The target is an HK97 gp10 family phage protein from Sinirhodobacter populi.

Target sequence: MLTAVESDFYRRKSFDFLRENEEFVKLELTQAAQKLAEEAQLLIRVKDKRKKRKPPCVLVTRTSGSGWGPQVVWIRYSTKTFKFSNGDQKRLTQVIPRGQSLRYPNAIFKGYEPELRLELQKIEERAAAIRRDIRFWSEVFRTAKKADEQGIAR

Starting minibinder sequence: SEEEVLKRLEKAKKRLEKLEKRLEKLEKKAEKEEEKSRTYRRVRNVAIALAALAEFIDKEFSPDEAAKVLKLIEKLIKIIEKYLD

Predicted complex (target, then binder):
Amino acid sequence: MLTAVESDFYRRKSFDFLRENEEFVKLELTQAAQKLAEEAQLLIRVKDKRKKRKPPCVLVTRTSGSGWGPQVVWIRYSTKTFKFSNGDQKRLTQVIPRGQSLRYPNAIFKGYEPELRLELQKIEERAAAIRRDIRFWSEVFRTAKKADEQGIAR
Amino acid sequence: SEEEVLKRLEKAKKRLEKLEKRLEKLEKKAEKEEEKSRTYRRVRNVAIALAALAEFIDKEFSPDEAAKVLKLIEKLIKIIEKYLD
């Protein structure tokens, strides 16, 4: 027969395992997202023969203020610039909306030459896989956190 | 009822055993893809932790607390199953 102290110890151990890996998983997903974004940006720089001032869209990794882990999004640049009080001129960026889908539609790449468009679609397939992992781990750790707050893990 | 909690718990244990075996196969199948293989291993570790917790609540928890933990286990099982579909 286990004592109350022994029972509490084993209960905590089960949930501690889940929590101990959270920052590790978050870091790994962030690094994978950053590496993919860099790969996509290099691909565009090397193969976009149209040589416009800004590409139609680029892949970036962002930190959400309220979200778990990185956001992996395509952005486009505004055709307008704004002059800041320090004299700098910068082009506004816009996140291309995705809704609840894990994958952007292929249409976001239509401004690119057909051959490059296909390669960027493959990049986007890999981005969708990362987004799936982020969604999954976000749900796992949020669920574990609720258990801890309710005293189940303690 | 306590009897119903025990039935749900046994079902959860069987679902977790199936997930562990499925994830082990996926991990091995993805052996040459290091990132993918590591992801399956981590998901499998979640399933293993849940199975250990299920064994504990069978033996050590009050009926009320057991029901709460079982609900958590069932939710996490669904999350893993959805991920793998």

All structures and binding effects described here are model predictions, and experiments might show something different.

The first step made the substitution F56->Y in helix 2 of the binder. What F56 touched was unknown, because the starting design, which served as the first reference, could not be placed reliably on the target. Predicted affinity was essentially unchanged, and the substitution was not kept. Y56 lay against target Y10, but this aromatic pairing brought no evident advantage.

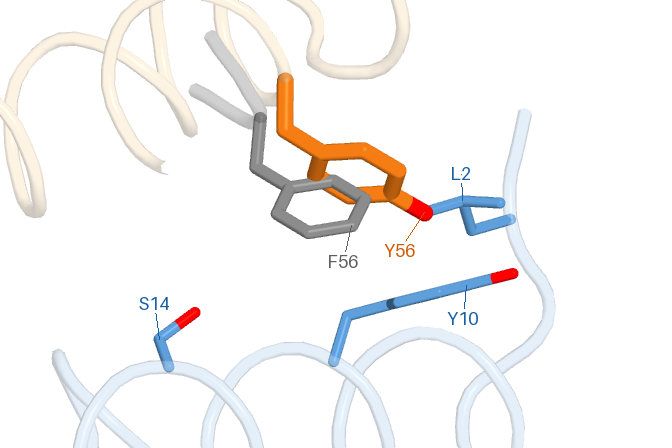
Binder F56->Y near target L2, Y10 and S14, with the old side chain in gray, the new one in orange and target residues in blue. Here and below, any dashes link polar atoms that lie close in one sampled model; the text follows the consensus of the predictions, so the two can differ.

The second step combined N45->F in helix 2 with K68->F and L76->W in helix 3, all at positions whose contacts were undefined. The variant scored below the reference and was dropped. Its placement was also uncertain, so the added aromatic rings offered no structural explanation.

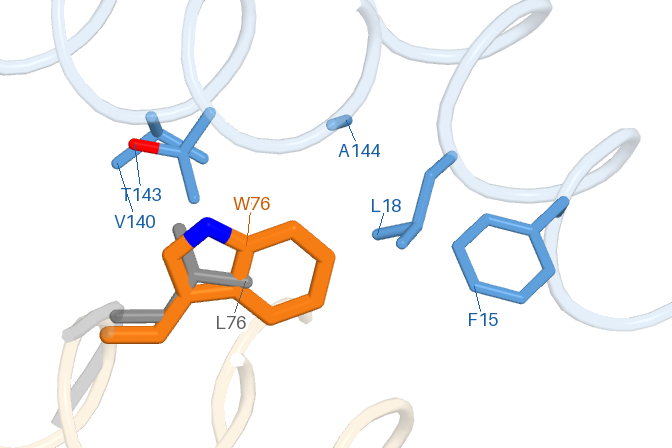
Binder L76->W with target F15, L18, V140, T143 and A144.

Next, I79->V and Y83->L shortened two helix 3 side chains, neither with known partners. Predicted affinity was lower, and the starting design remained the reference. No dependable binding mode emerged to show why.

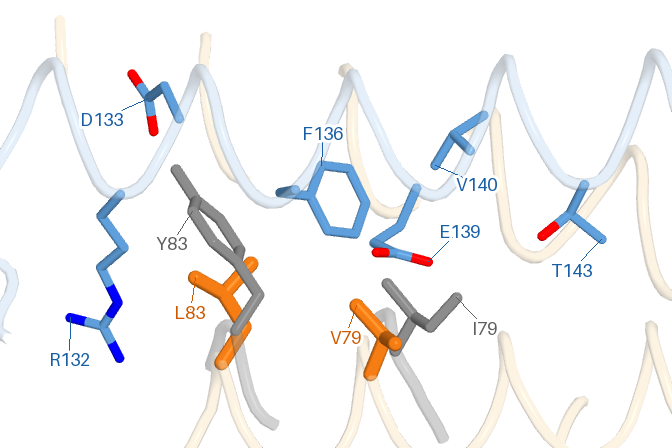
Binder Y83->L and I79->V near target R132, D133, F136 and E139.

The fourth step paired V46->I in helix 2 with I79->R in helix 3, again without established contacts for the old residues. This design was expected to be a weaker binder and was set aside. It too lacked a settled position on the target, leaving the cause open.

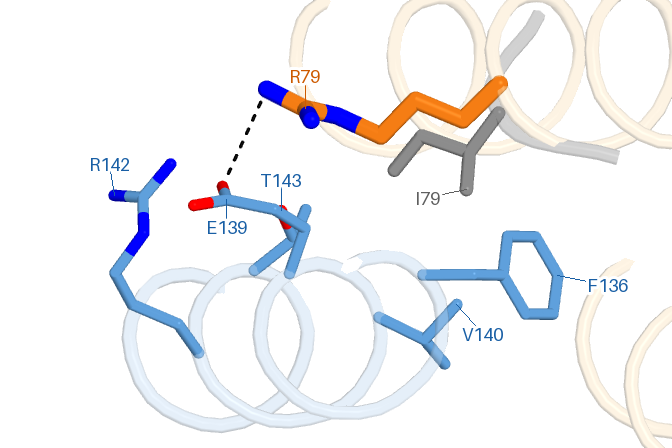
Binder I79->R near target F136, E139, R142 and T143.

In the fifth step, E60->L replaced a helix 2 glutamate whose contacts were likewise unknown. Predicted affinity was far higher, and the variant became the reference. The binder now had a defined position, with L60 resting against target R11 and making a backbone hydrogen bond to target S7. Leucine can cover the nonpolar stem of an arginine and is less costly to remove from water than glutamate, which may explain the gain.

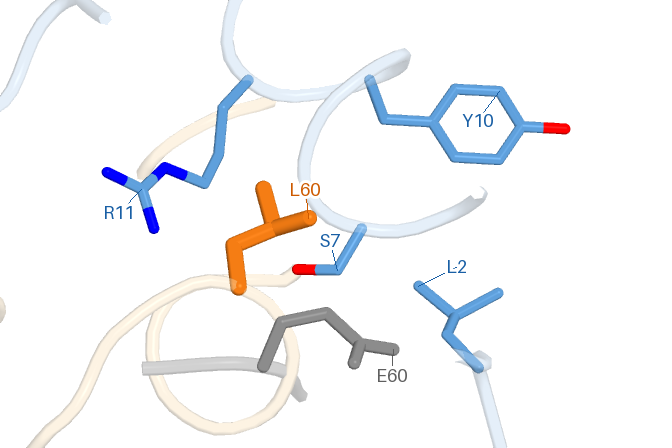
Binder E60->L with target L2, S7, Y10 and R11.

With L60 in place, the sixth step introduced E65->S, K82->L and Y83->T in helix 3. E65 had formed a salt bridge with target R11 and touched target I152, while K82 had no steady partner. Y83 had lain against target R132, D133 and F136, hydrogen bonding to R132 and D133. The variant scored far below the reference and was discarded. It could no longer be placed reliably, plausibly because the small hydroxyl side chains supplied neither the charge of glutamate nor the reach of tyrosine.

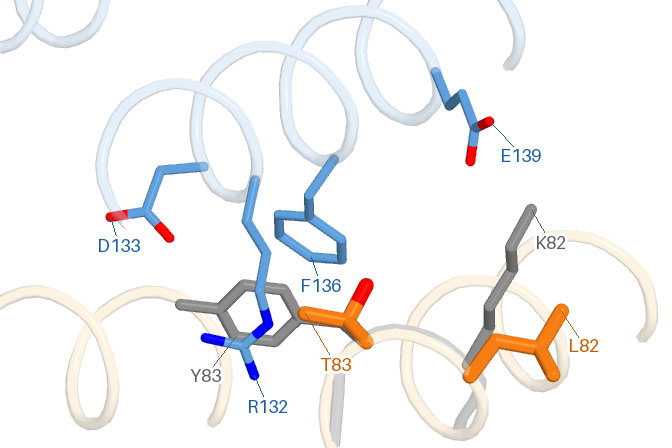
Binder Y83->T and K82->L, overlaid on the reference pose, near target R132, D133, F136 and E139.

The seventh step made E33->D in a binder loop and R38->P in helix 2. E33 had no persistent contact, whereas R38 formed a salt bridge with target E28. The design scored about level with the reference, which was retained. Neither new residue engaged the target, and binder N45 lost contact with target F17. The contacts did not explain why these losses were tolerated.

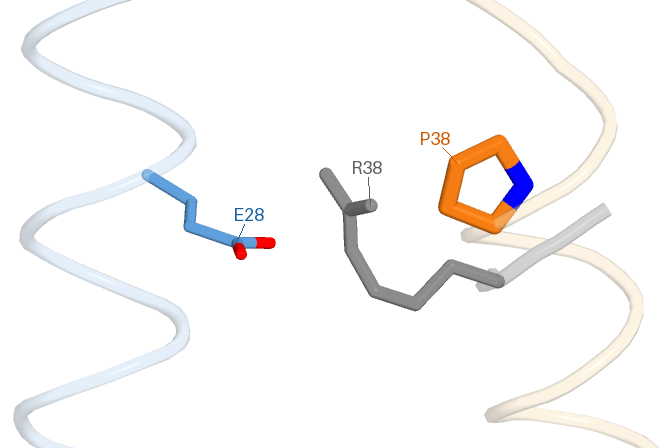
Binder R38->P beside target E28.

The eighth step, R38->L, changed the same partner of target E28 on its own. Predicted affinity was lower, so arginine stayed. L38 found no steady partner, and binder V43 came away from target W137. Since the proline variant had also lacked the salt bridge, its loss alone could not account for the result; leucine may have subtly altered how this part of the helix sat.

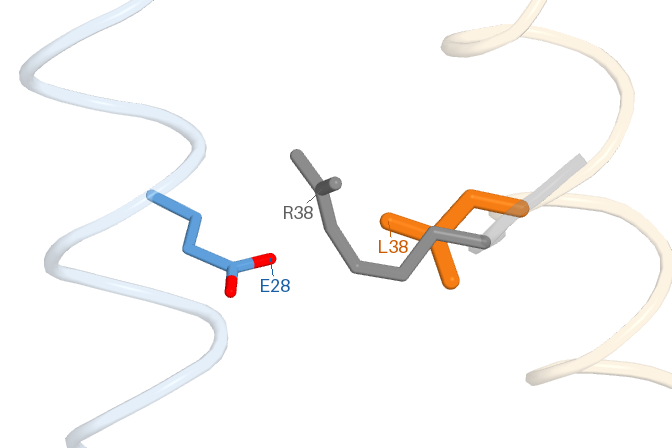
Binder R38->L beside target E28.

The ninth step brought V69->A and L76->Q to helix 3, where V69 had touched target I152 and L76 had rested on target V140 and T143. The result was expected to be a much weaker binder and was not carried forward. Its position on the target became uncertain. Trimming one nonpolar side chain and making another polar probably undermined the hydrophobic face of the helix, though their effects could not be separated.

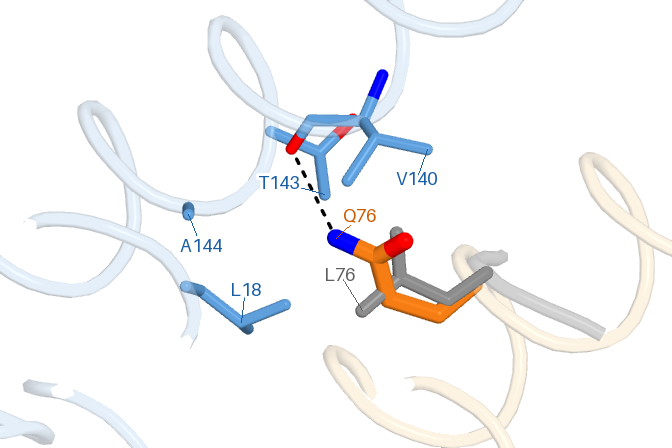
Binder L76->Q with target L18, V140, T143 and A144.

The tenth step joined K36->R in helix 2 with L76->F in helix 3. K36 had made no lasting contact, and L76 lay on target V140 and T143. This variant scored above the reference and replaced it. R36 formed a salt bridge with target D133, while F76 kept the leucine's partners and also reached target F15, L18 and A144. The binder shifted, bringing its F61 to target K13 and its L72 to target I152. In exchange, binder N45 left target F17, binder L53 left target S14, and L60 lost its hydrogen bond to target S7. The new charge pair, the broader hydrophobic coverage or both could have been responsible.

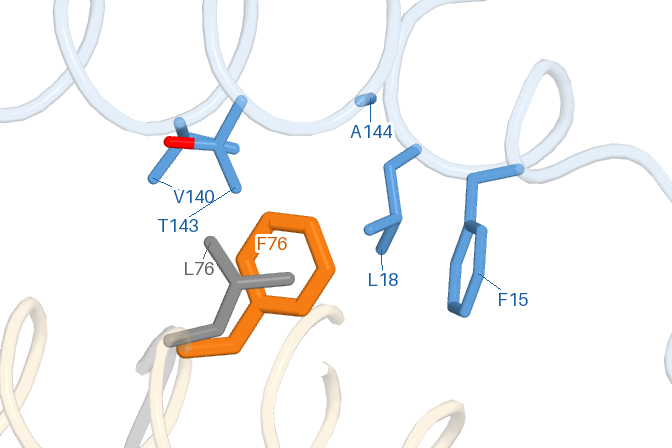
Binder L76->F with target F15, L18, V140, T143 and A144.

From this reference, the eleventh step made L72->G and L84->Y in helix 3. L72 had nestled among target F15, A147 and I152, whereas L84 only grazed target R132. Predicted affinity was far lower, and both leucines were retained. The variant had no reliable placement. Glycine removes the side chain and tends to destabilize a helix, making it a likely cause, although the tyrosine may have contributed.

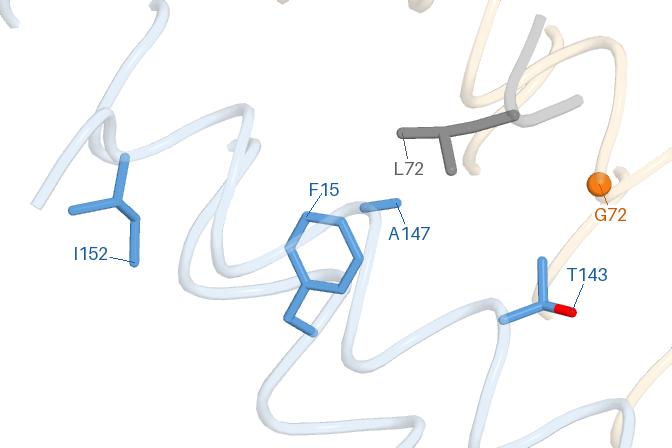
Binder L72->G with target F15, T143, A147 and I152.

The twelfth step combined E35->K in helix 2 with L84->A in helix 3. The old residues had made only glancing contact, with target A32 and R132 respectively. The design scored far below the reference and was dropped. K35 pressed against target A32 and A84 still brushed target R132, but the binder moved, separating its A49, F61 and L72 from target F17, K13 and I152. The cost may have come from this wider movement, since the local contacts explained little.

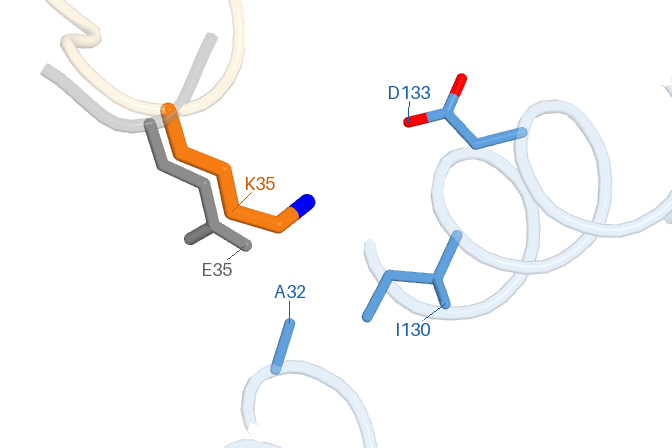
Binder E35->K near target A32, I130 and D133.

In the thirteenth step, I79->L and I80->T altered neighbors in helix 3. Both had touched target F136, and I79 also met target E139. A much weaker binder was predicted, so the reference stood. L79 kept those partners and added target V140, but T80 scarcely reached target F136. The binder shifted toward contacts with target S14 and R11, while its R42, F61 and L72 left target F24, K13 and I152. A smaller, polar threonine probably covered the target's F136 ring poorly, though neither substitution was tested alone.

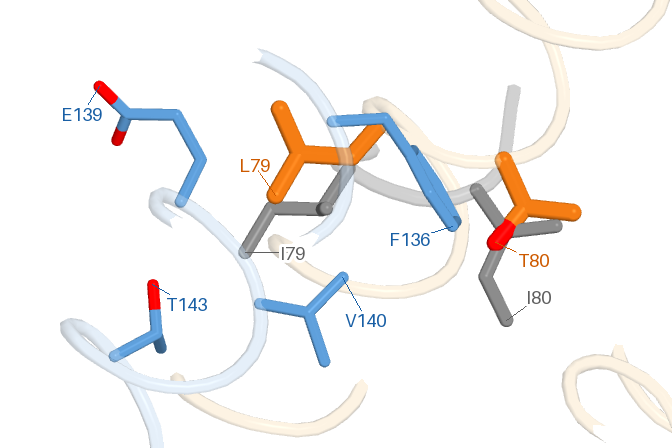
Binder I79->L and I80->T with target F136, E139, V140 and T143.

The fourteenth step made L53->M in helix 2, F61->M in the following loop and I80->V in helix 3. L53 had contacted target F9 and F15, F61 target K13, and I80 target F136. Predicted affinity was far lower, and none of the substitutions was kept. No trustworthy arrangement of the complex remained. All three replacements were nonpolar, which suggested that size and shape mattered at one or more of these sites.

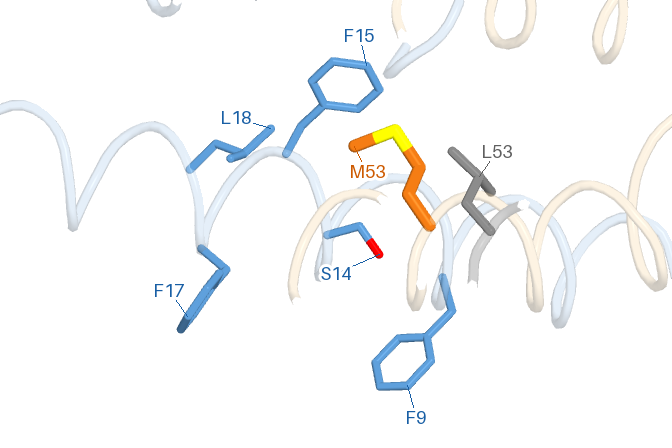
Binder L53->M with target F9, S14, F15, F17 and L18.

The fifteenth step combined V43->L in helix 2 with F76->I and I79->R in helix 3. V43 had met target F136 and W137, F76 had spanned target F15, L18, V140, T143 and A144, and I79 had touched target F136 and E139. Scoring far below the reference, the variant was set aside. L43 kept the same partners, but I76 reached only target T143 and A144, and R79 only target E139. The binder shifted, gaining contacts with target R11, F17 and L18, while its R38 lost the salt bridge to target E28 and its L72 left target F15. Reduced hydrophobic coverage by helix 3 was a plausible cause.

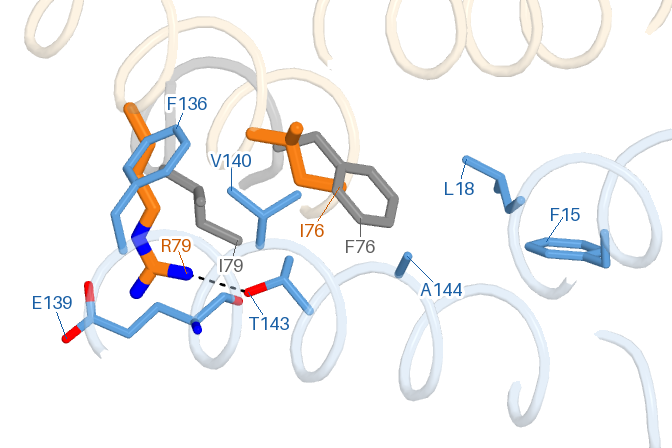
Binder F76->I and I79->R near target F15, L18, F136, E139, T143 and A144.

The sixteenth step introduced E35->L, T39->Q and A49->G in helix 2. E35 had skimmed target A32, T39 had lightly touched target D133 and W137, and A49 had rested on target F17. Predicted affinity was higher, and this design became the reference. L35 lay against target E28, Q39 met target D133 and hydrogen bonded to target W137, and G49 only brushed target F17. Binder R36 and R42 gained contacts with target A129 and V25, and binder Y40 hydrogen bonded to target R132, although F61 left target K13. The longer reach of glutamine and the removal of a negative charge near target E28 may both have helped, but no substitution could be credited individually.

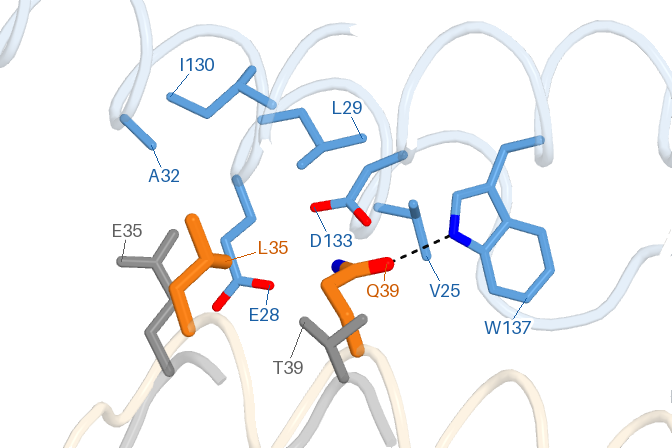
Binder T39->Q and E35->L near target E28, A32, D133 and W137.

This design was the best overall. It carried E35->L, K36->R, T39->Q, A49->G, E60->L and L76->F, had a confidently modelled interface, and was expected to be a much stronger binder than the starting design.

Final sequence: SEEEVLKRLEKAKKRLEKLEKRLEKLEKKAEKEELRSRQYRRVRNVAIGLAALAEFIDKLFSPDEAAKVLKLIEKFIKIIEKYLD

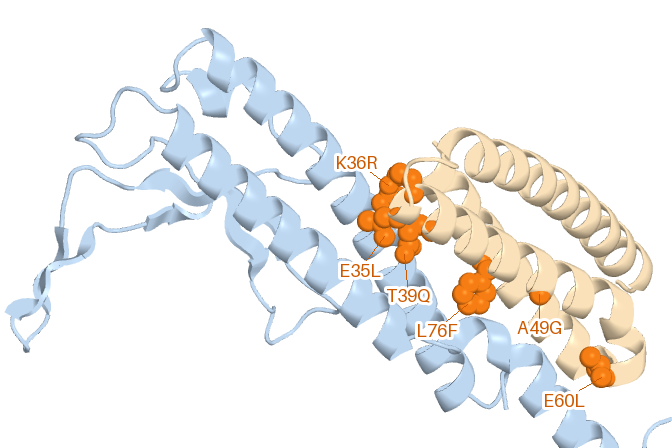
The final complex, with the target in pale blue, the binder in pale orange and side chains that differ from the start as orange spheres.

For this target, the predictions favored a hydrophobic face built from two binder helices. On helix 2, V43, V46, L50 and L53 covered target F136, W137, L18, F17 and F15. Leucine in place of glutamate at binder position 60, near target Y10 and R11, gave the only gain traced to a single substitution. On helix 3, the favored residues were V69 and L72 beside target F15, phenylalanine at 76 against target L18, V140, T143 and A144, and isoleucines at 79 and 80 over target F136.

Around that face, the predictions favored long, complementary polar side chains. Binder R36 paired with target D133, R38 and R42 with target E28, E65 with target R11, and K82 with target E139. Binder Q39, Y40 and Y83 added hydrogen bonds to target W137, R132 and D133. Leucine at binder position 38 was disfavored, as were designs with smaller or more polar residues at 69, 72, 76, 80 and 83 or arginine at 79, although the evidence for those helix 3 positions came from combined substitutions.